Shaping a nanobody against a bacterial acyl-CoA hydrolase

Our target is a bacterial acyl-CoA hydrolase, with this sequence: MQQELDSKTMQHHKLVLPEHMNHQGSLFGGYLLMWIDEVAYMTANLHFPGHRFVTIALDNVEFKHRIECGEIICFLALLEKQGNTSLTYRISVTGTREQSDKLLFETRVSFVSVDDKGKKVLLKI

Our starting nanobody is: QVQLVESGGGLVQSGDSLRLSCTASGRTDSLLFIGWYRQAPGKRRELVADILSNGRTDYADSVKGRFTISRDNTKDTVYLQMNSLKPEDTAVYYCNAYSLRDHTLYWGKGTQVTVSS

Computed backbone of the complex, before any changes:
Amino acid sequence: MQQELDSKTMQHHKLVLPEHMNHQGSLFGGYLLMWIDEVAYMTANLHFPGHRFVTIALDNVEFKHRIECGEIICFLALLEKQGNTSLTYRISVTGTREQSDKLLFETRVSFVSVDDKGKKVLLKI
Amino acid sequence: QVQLVESGGGLVQSGDSLRLSCTASGRTDSLLFIGWYRQAPGKRRELVADILSNGRTDYADSVKGRFTISRDNTKDTVYLQMNSLKPEDTAVYYCNAYSLRDHTLYWGKGTQVTVSS
């Protein structure tokens, strides 16, 4: 391990731009979910280098709070579960200024480590 | 990998309708969303509508009420129904999709829509 597992949390910030907005002035769901997968994927690769990860679960049916243009949002990735070939990250999205530390969105992203042919590979310790 | 092919573009008059199709092939079982973008001459590519894997849809302000995104039962083909077309809708329309399998955003080659006044 390059890093001790106690530093399981990673932060990433995004500035929400006018081009990200839907007709109601809120962030398009596709952008938010893509950023969540990217943050979780980057975190998994930094925690467990040398693995190829496939996302096997990322569902979100409810957007409880609006995310608006000009907001700086913070993604917090926490390794919640480690199996033999799988990882689950909890991704929390919080506000940083006018919505300081308010939980805007939360989901879980699950990965499986695979080889070039898509077969599961054990995680290195 | 994922391949996306758009169809249905053309030249129409202001007020007409067109229906665009985006057909995905390859490893399509892990697409997080499919979106429709457009790029007018001299403009940045802009997202006009998306449909998520759970069926949720959304729209840009410029097309809300006129455009409808939908998906067939197989979820391999996504449509953009474009009603009440305006000259401002003239653009190359692209579909894209994000794959959870390889964390890659795939783009189609685009289809031209031209709306004459």

The site spans a target loop carrying Asn22, His23 and Phe28, a helical stretch including Leu33, Met34 and Asp37, and nearby strands. The binder's CDR2 and framework meet the loop, CDR1 rests on the helix, and CDR3 reaches across to the strand at Phe53, Val54 and Thr55. Numbering runs sequentially along each chain, not by an antibody scheme.

Every structure and every change in binding here is computed by a model, and none is measured. Each mutant is made from, and compared with, the running best.

We begin with N54L in CDR2, which is predicted to be harmless but no help. The asparagine only grazes the target's Asn60, while leucine settles against it. A greasy group probably earns little beside a polar amide, and the starting design remains the running best.

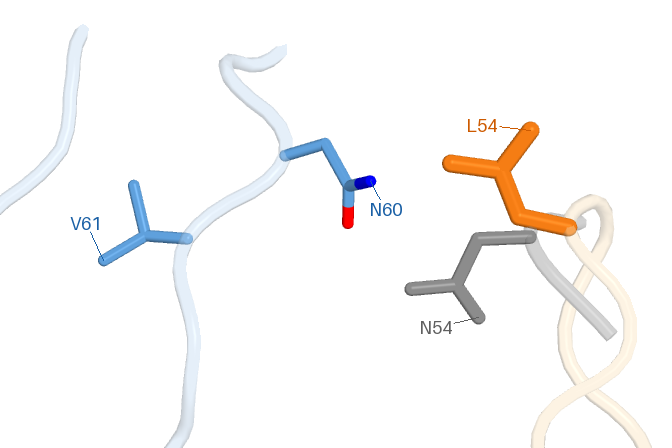
N54L beside the target's Asn60 and Val61, with the old side chain in gray, the new one in orange and target residues in blue. These views use one predicted model apiece and draw its polar contacts as dashes; the text goes by what most predictions agree on, which may be fewer bonds.

R101W, in CDR3, brings a large predicted gain. Arginine lies against the target's Val54; tryptophan keeps that contact and extends to Gly118. A broad ring plausibly covers this small nonpolar patch better than a flexible, charged chain. Although the binder's Leu52 lets go of the target's Phe63, this becomes the running best.

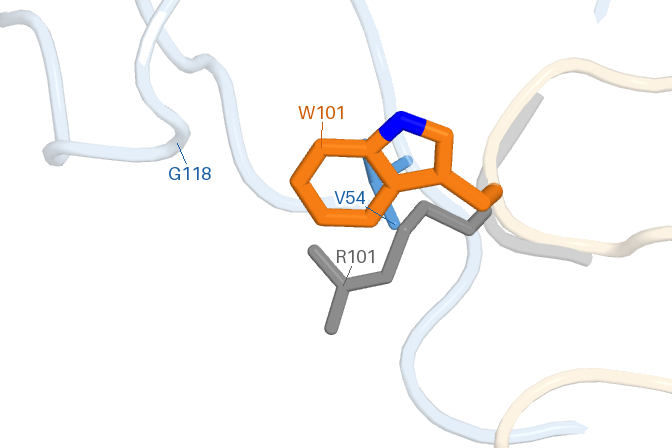
R101W with the target's Val54 and Gly118.

Next door, L100I is predicted to be harmful. Both isomers touch the target's Thr55 and hydrogen bond to it backbone to backbone, but only leucine also leans on Asp37. Branching closer to the backbone seems to cost that reach, so leucine stays.

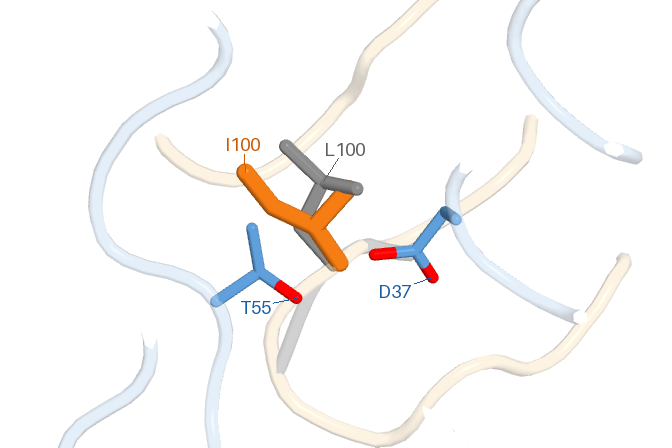
L100I with the target's Asp37 and Thr55.

In CDR1, L32W gives a large predicted loss. Leucine touches the target's Leu33, and tryptophan adds Leu58, while the binder's Tyr98 loses its contact with Glu38 on the target. The extra bulk may unsettle neighboring packing, though the contacts hardly explain so steep a drop.

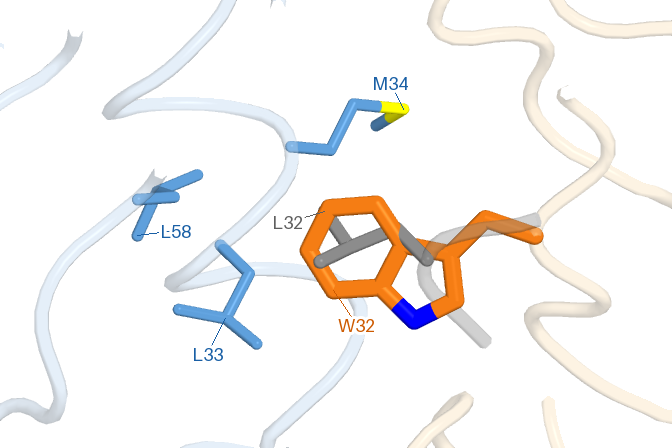
L32W with the target's Leu33, Met34 and Leu58.

Back in CDR3, H103R is predicted to be very damaging. Histidine hydrogen bonds to the target's Asp37 and Phe53 backbone, and nestles against Tyr41 and Phe111. Arginine forms a salt bridge with Asp37 and bonds to Thr55, but gives up Phe111. The binder's Leu100 also loses its backbone pairing with Thr55, suggesting that the longer chain disturbs the loop.

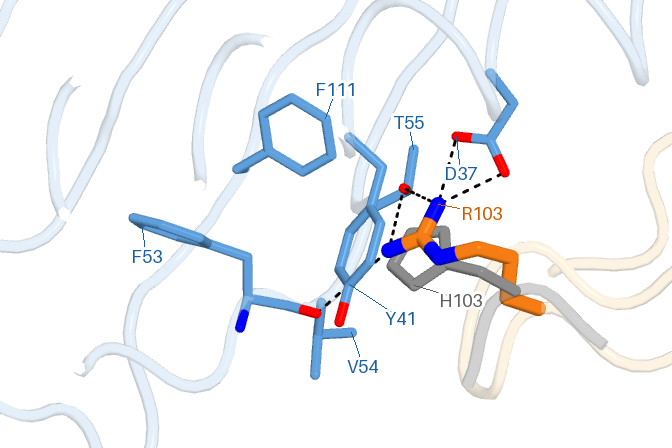
H103R with the target's Asp37, Tyr41, Phe53, Thr55 and Phe111.

D58W, in CDR2, also leads to a large predicted loss. Aspartate hydrogen bonds to the target's Asn22 and His23 and sits against Phe28. With tryptophan the model cannot place the binder reliably, so there are no new contacts to read. A bulky ring presumably suits this polar niche poorly.

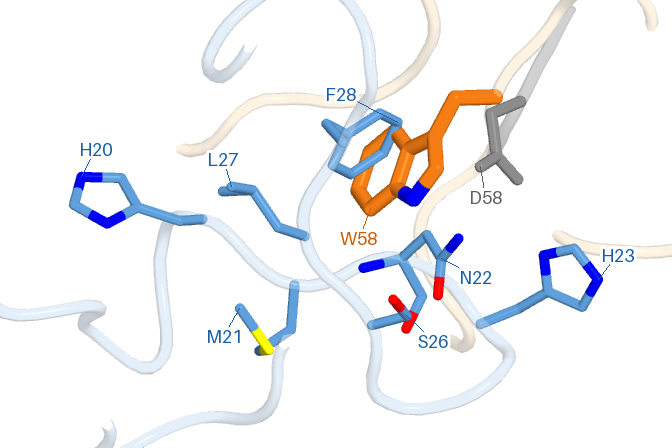
D58W laid onto the earlier design's pose, near the target's Asn22, His23 and Phe28.

The CDR3 substitution Y98K is predicted to be strongly harmful. Tyrosine lies across the target's Met34, Asp37 and Glu38, and hydrogen bonds to Asp37. Lysine keeps Met34 and makes a salt bridge with Glu38, but leaves Asp37. Complementary charge apparently cannot replace the ring and its hydroxyl.

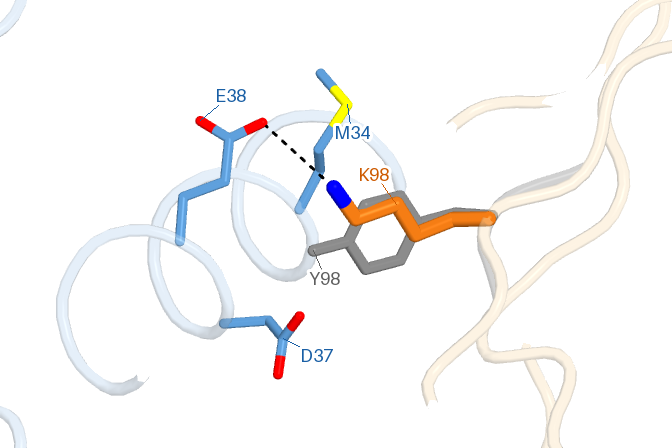
Y98K with the target's Met34, Asp37 and Glu38.

Combining D58M with Y98Q produces a large predicted loss. The mutant replaces the carboxylate facing the target's Asn22 and His23 along with the ring over its helix. No trustworthy pose emerges, and we cannot divide the blame.

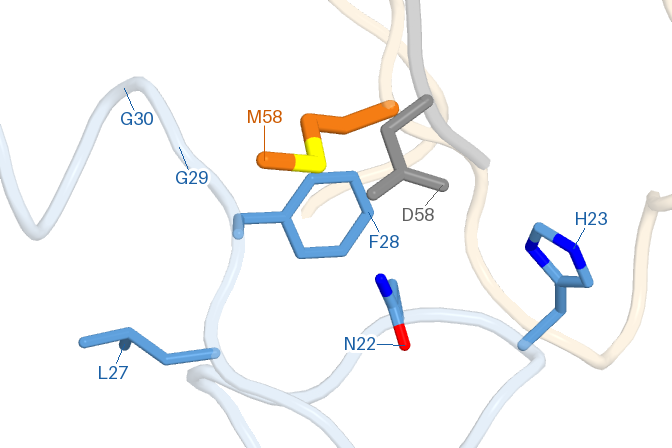
D58M laid onto the earlier design's pose, near the target's Asn22, His23 and Phe28.

S53N and Y59W, made together in CDR2, are predicted to be advantageous. Neither serine nor asparagine at binder position 53 holds a steady target contact here. At 59, tyrosine engages the target's His23 through its backbone; tryptophan preserves this and adds packing and further hydrogen bonding to His23. That could contribute, but neither substitution is tested alone. Both enter the running best.

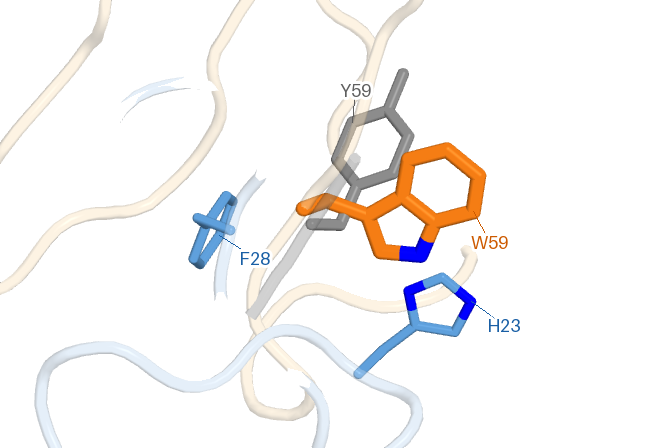
Y59W with the target's His23 and Phe28.

F33R, in CDR1, yields a predicted gain. Arginine lies on the target's Gly30 and Met34 just as phenylalanine does, presumably using its hydrocarbon stem. The binder's Leu32 picks up Met34, while its Asp50 loses a hydrogen bond to the Gly30 backbone. These shifts do not clearly explain the improvement, but Arg33 is carried forward.

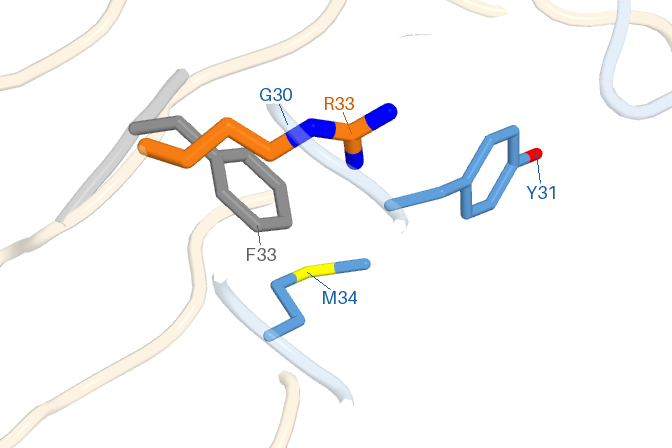
F33R with the target's Gly30, Tyr31 and Met34.

D58E is predicted to be tolerated, with essentially no change. Glutamate still bonds to the target's Asn22 and touches Phe28, trading the His23 hydrogen bond for one to the Gly29 backbone. Keeping the carboxylate may be what separates it from tryptophan. The running best retains aspartate.

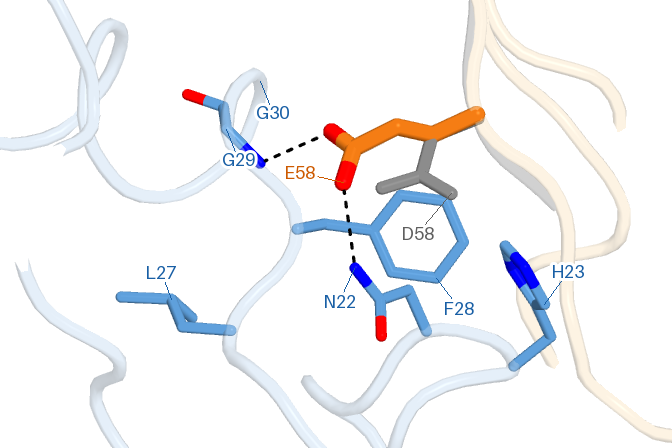
D58E with the target's Asn22, His23, Phe28 and Gly29.

With L100H we see a large predicted loss. Histidine touches the target's Thr55 and bonds to its backbone, but leucine's backbone-to-backbone pairing disappears, as does the contact with Asp37. Isoleucine misses Asp37 too, so leucine's particular shape appears to matter.

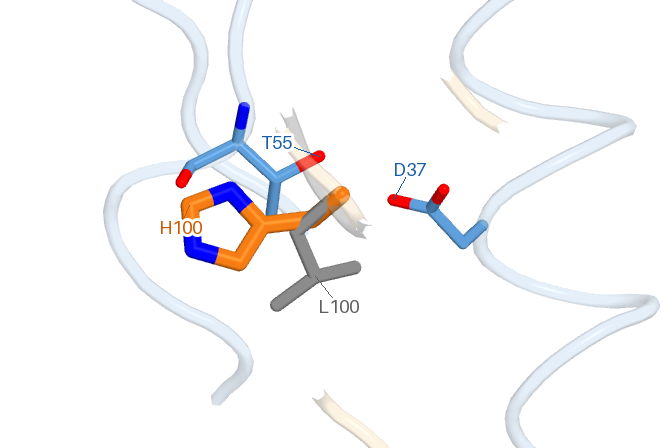
L100H with the target's Asp37 and Thr55.

The double mutant L32V and Y98H is predicted to be highly damaging. Valine only brushes the target's Leu33 and Leu58, where leucine rests on Leu33 and Met34. Histidine keeps tyrosine's contacts with Met34 and Asp37 but misses Glu38. The binder shifts, and its Arg33 slips off Met34. Both side chains shrink, and either or both could be responsible.

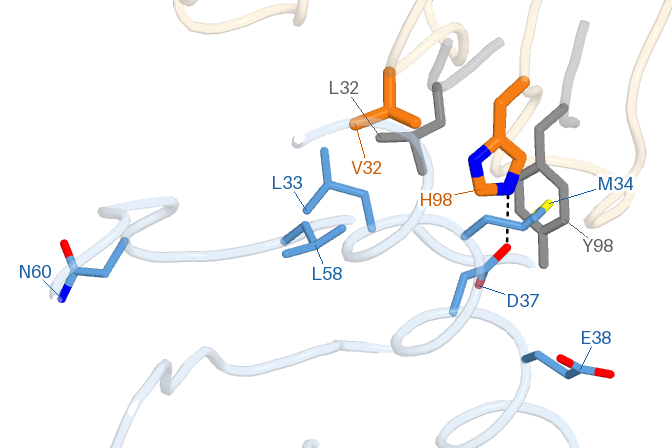
Y98H and L32V with the target's Leu33, Met34, Asp37, Glu38 and Leu58.

Pairing L100K with H103L causes a large predicted loss. Both original residues contact the target's Asp37 and its neighboring strand, and leucine at 103 cannot reproduce histidine's side-chain hydrogen bonds. The mutant's placement is too uncertain to say what either new residue does.

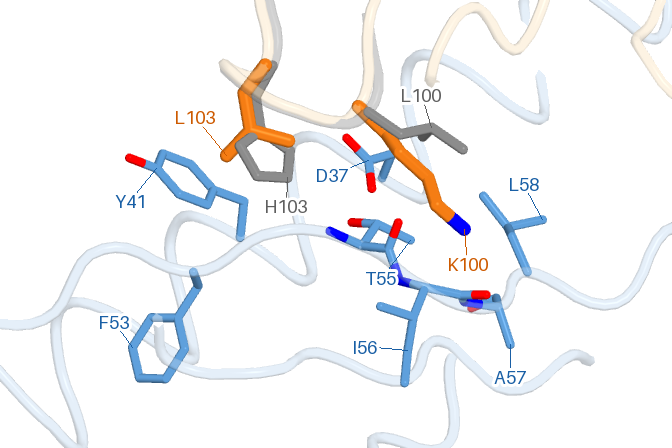
H103L and L100K laid onto the earlier design's pose, near the target's Asp37, Tyr41, Phe53 and Thr55.

W59F is predicted to be harmless, with no real gain. Phenylalanine keeps only the backbone-to-backbone bond with the target's His23, and the binder's Asp58 also loses its bond to that residue. Tryptophan's extra contacts therefore seem dispensable, a caution against crediting them for the earlier improvement. Trp59 stays in the running best.

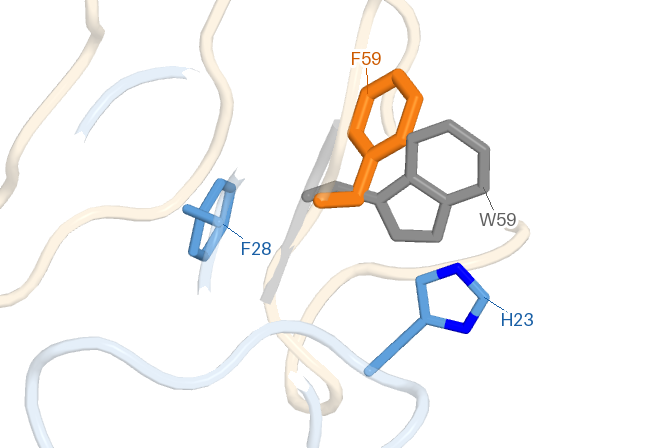
W59F with the target's His23 and Phe28.

Y98S is predicted to be harmful. Serine still touches the target's Met34 but no longer reaches Asp37 or Glu38, again suggesting that tyrosine's span is useful. The contacts do not tell us why this setback is milder than with lysine.

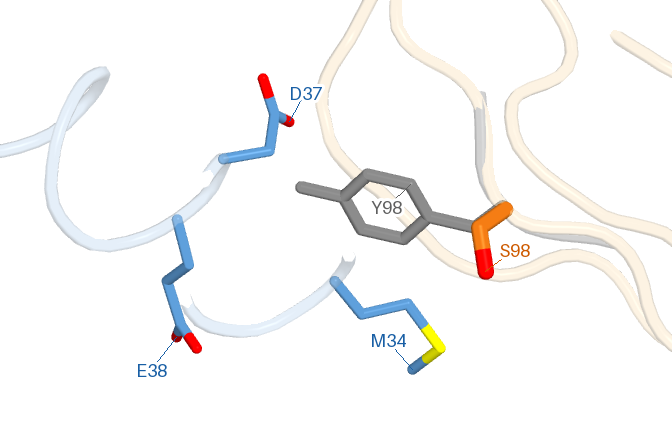
Y98S with the target's Met34, Asp37 and Glu38.

For H103Y, the result is a large predicted loss. Tyrosine keeps the target's Tyr41, Phe111 and Phe53 contacts and adds hydrogen bonding to Thr55, yet merely presses against Asp37, where histidine bonds to it. Taken with arginine, this suggests that the pocket prefers a compact ring able to engage Asp37 and Phe111 together.

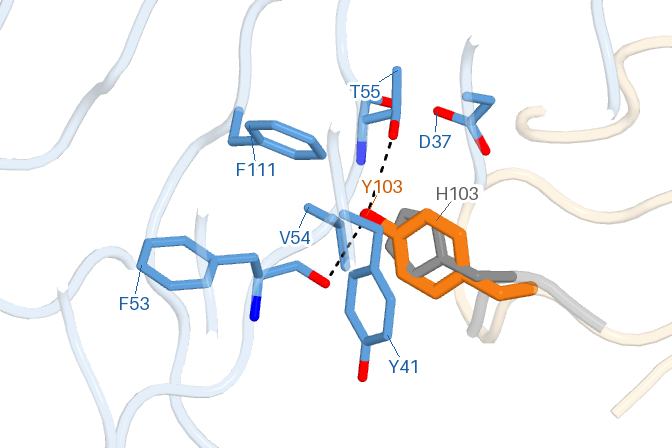
H103Y with the target's Asp37, Tyr41, Phe53, Thr55 and Phe111.

The best design overall carries F33R, S53N, Y59W and R101W, and shows a large predicted gain over the start. In its confidently modelled complex, the binder's Asn53 does hydrogen bond to the target's Asn60, and framework Arg44 forms a salt bridge with the target's Glu19.

Its sequence is: QVQLVESGGGLVQSGDSLRLSCTASGRTDSLLRIGWYRQAPGKRRELVADILNNGRTDWADSVKGRFTISRDNTKDTVYLQMNSLKPEDTAVYYCNAYSLWDHTLYWGKGTQVTVSS

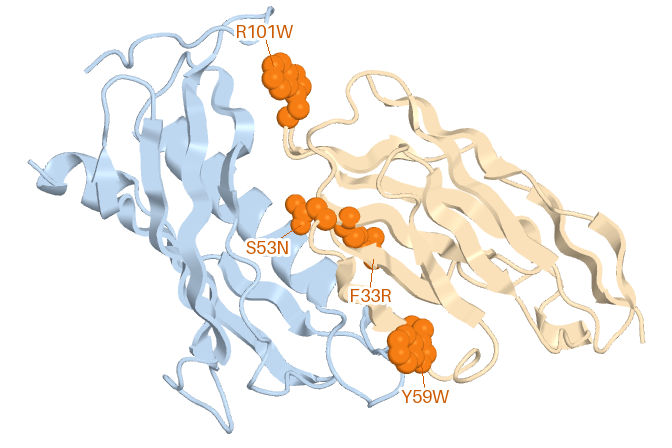
The whole final complex, with the target in pale blue, the binder in pale orange and side chains that differ from the start as orange spheres.

So what does this target want? In CDR3, the predictions favor a close fit around the target's Asp37: tyrosine at binder position 98 to span the helix, leucine at 100 with its backbone paired to the target's Thr55, and histidine at 103 for hydrogen bonding among aromatic neighbors. At 101 they favor tryptophan, covering the target's Val54 and Gly118.

Elsewhere on the binder, they favor leucine at 32 and arginine over phenylalanine at 33, both against the target's helix, and a carboxylate at 58 facing its Asn22. Asn53 with either tryptophan or phenylalanine at 59 does well, while leucine at 54 makes little difference.

The predictions argue against bulky rings at binder positions 32 and 58, against reshaping Leu100, and against replacing Tyr98 or His103 with long, positively charged side chains to chase the target's acids. Added contacts and salt bridges can accompany large predicted losses, so always check what a substitution gives up.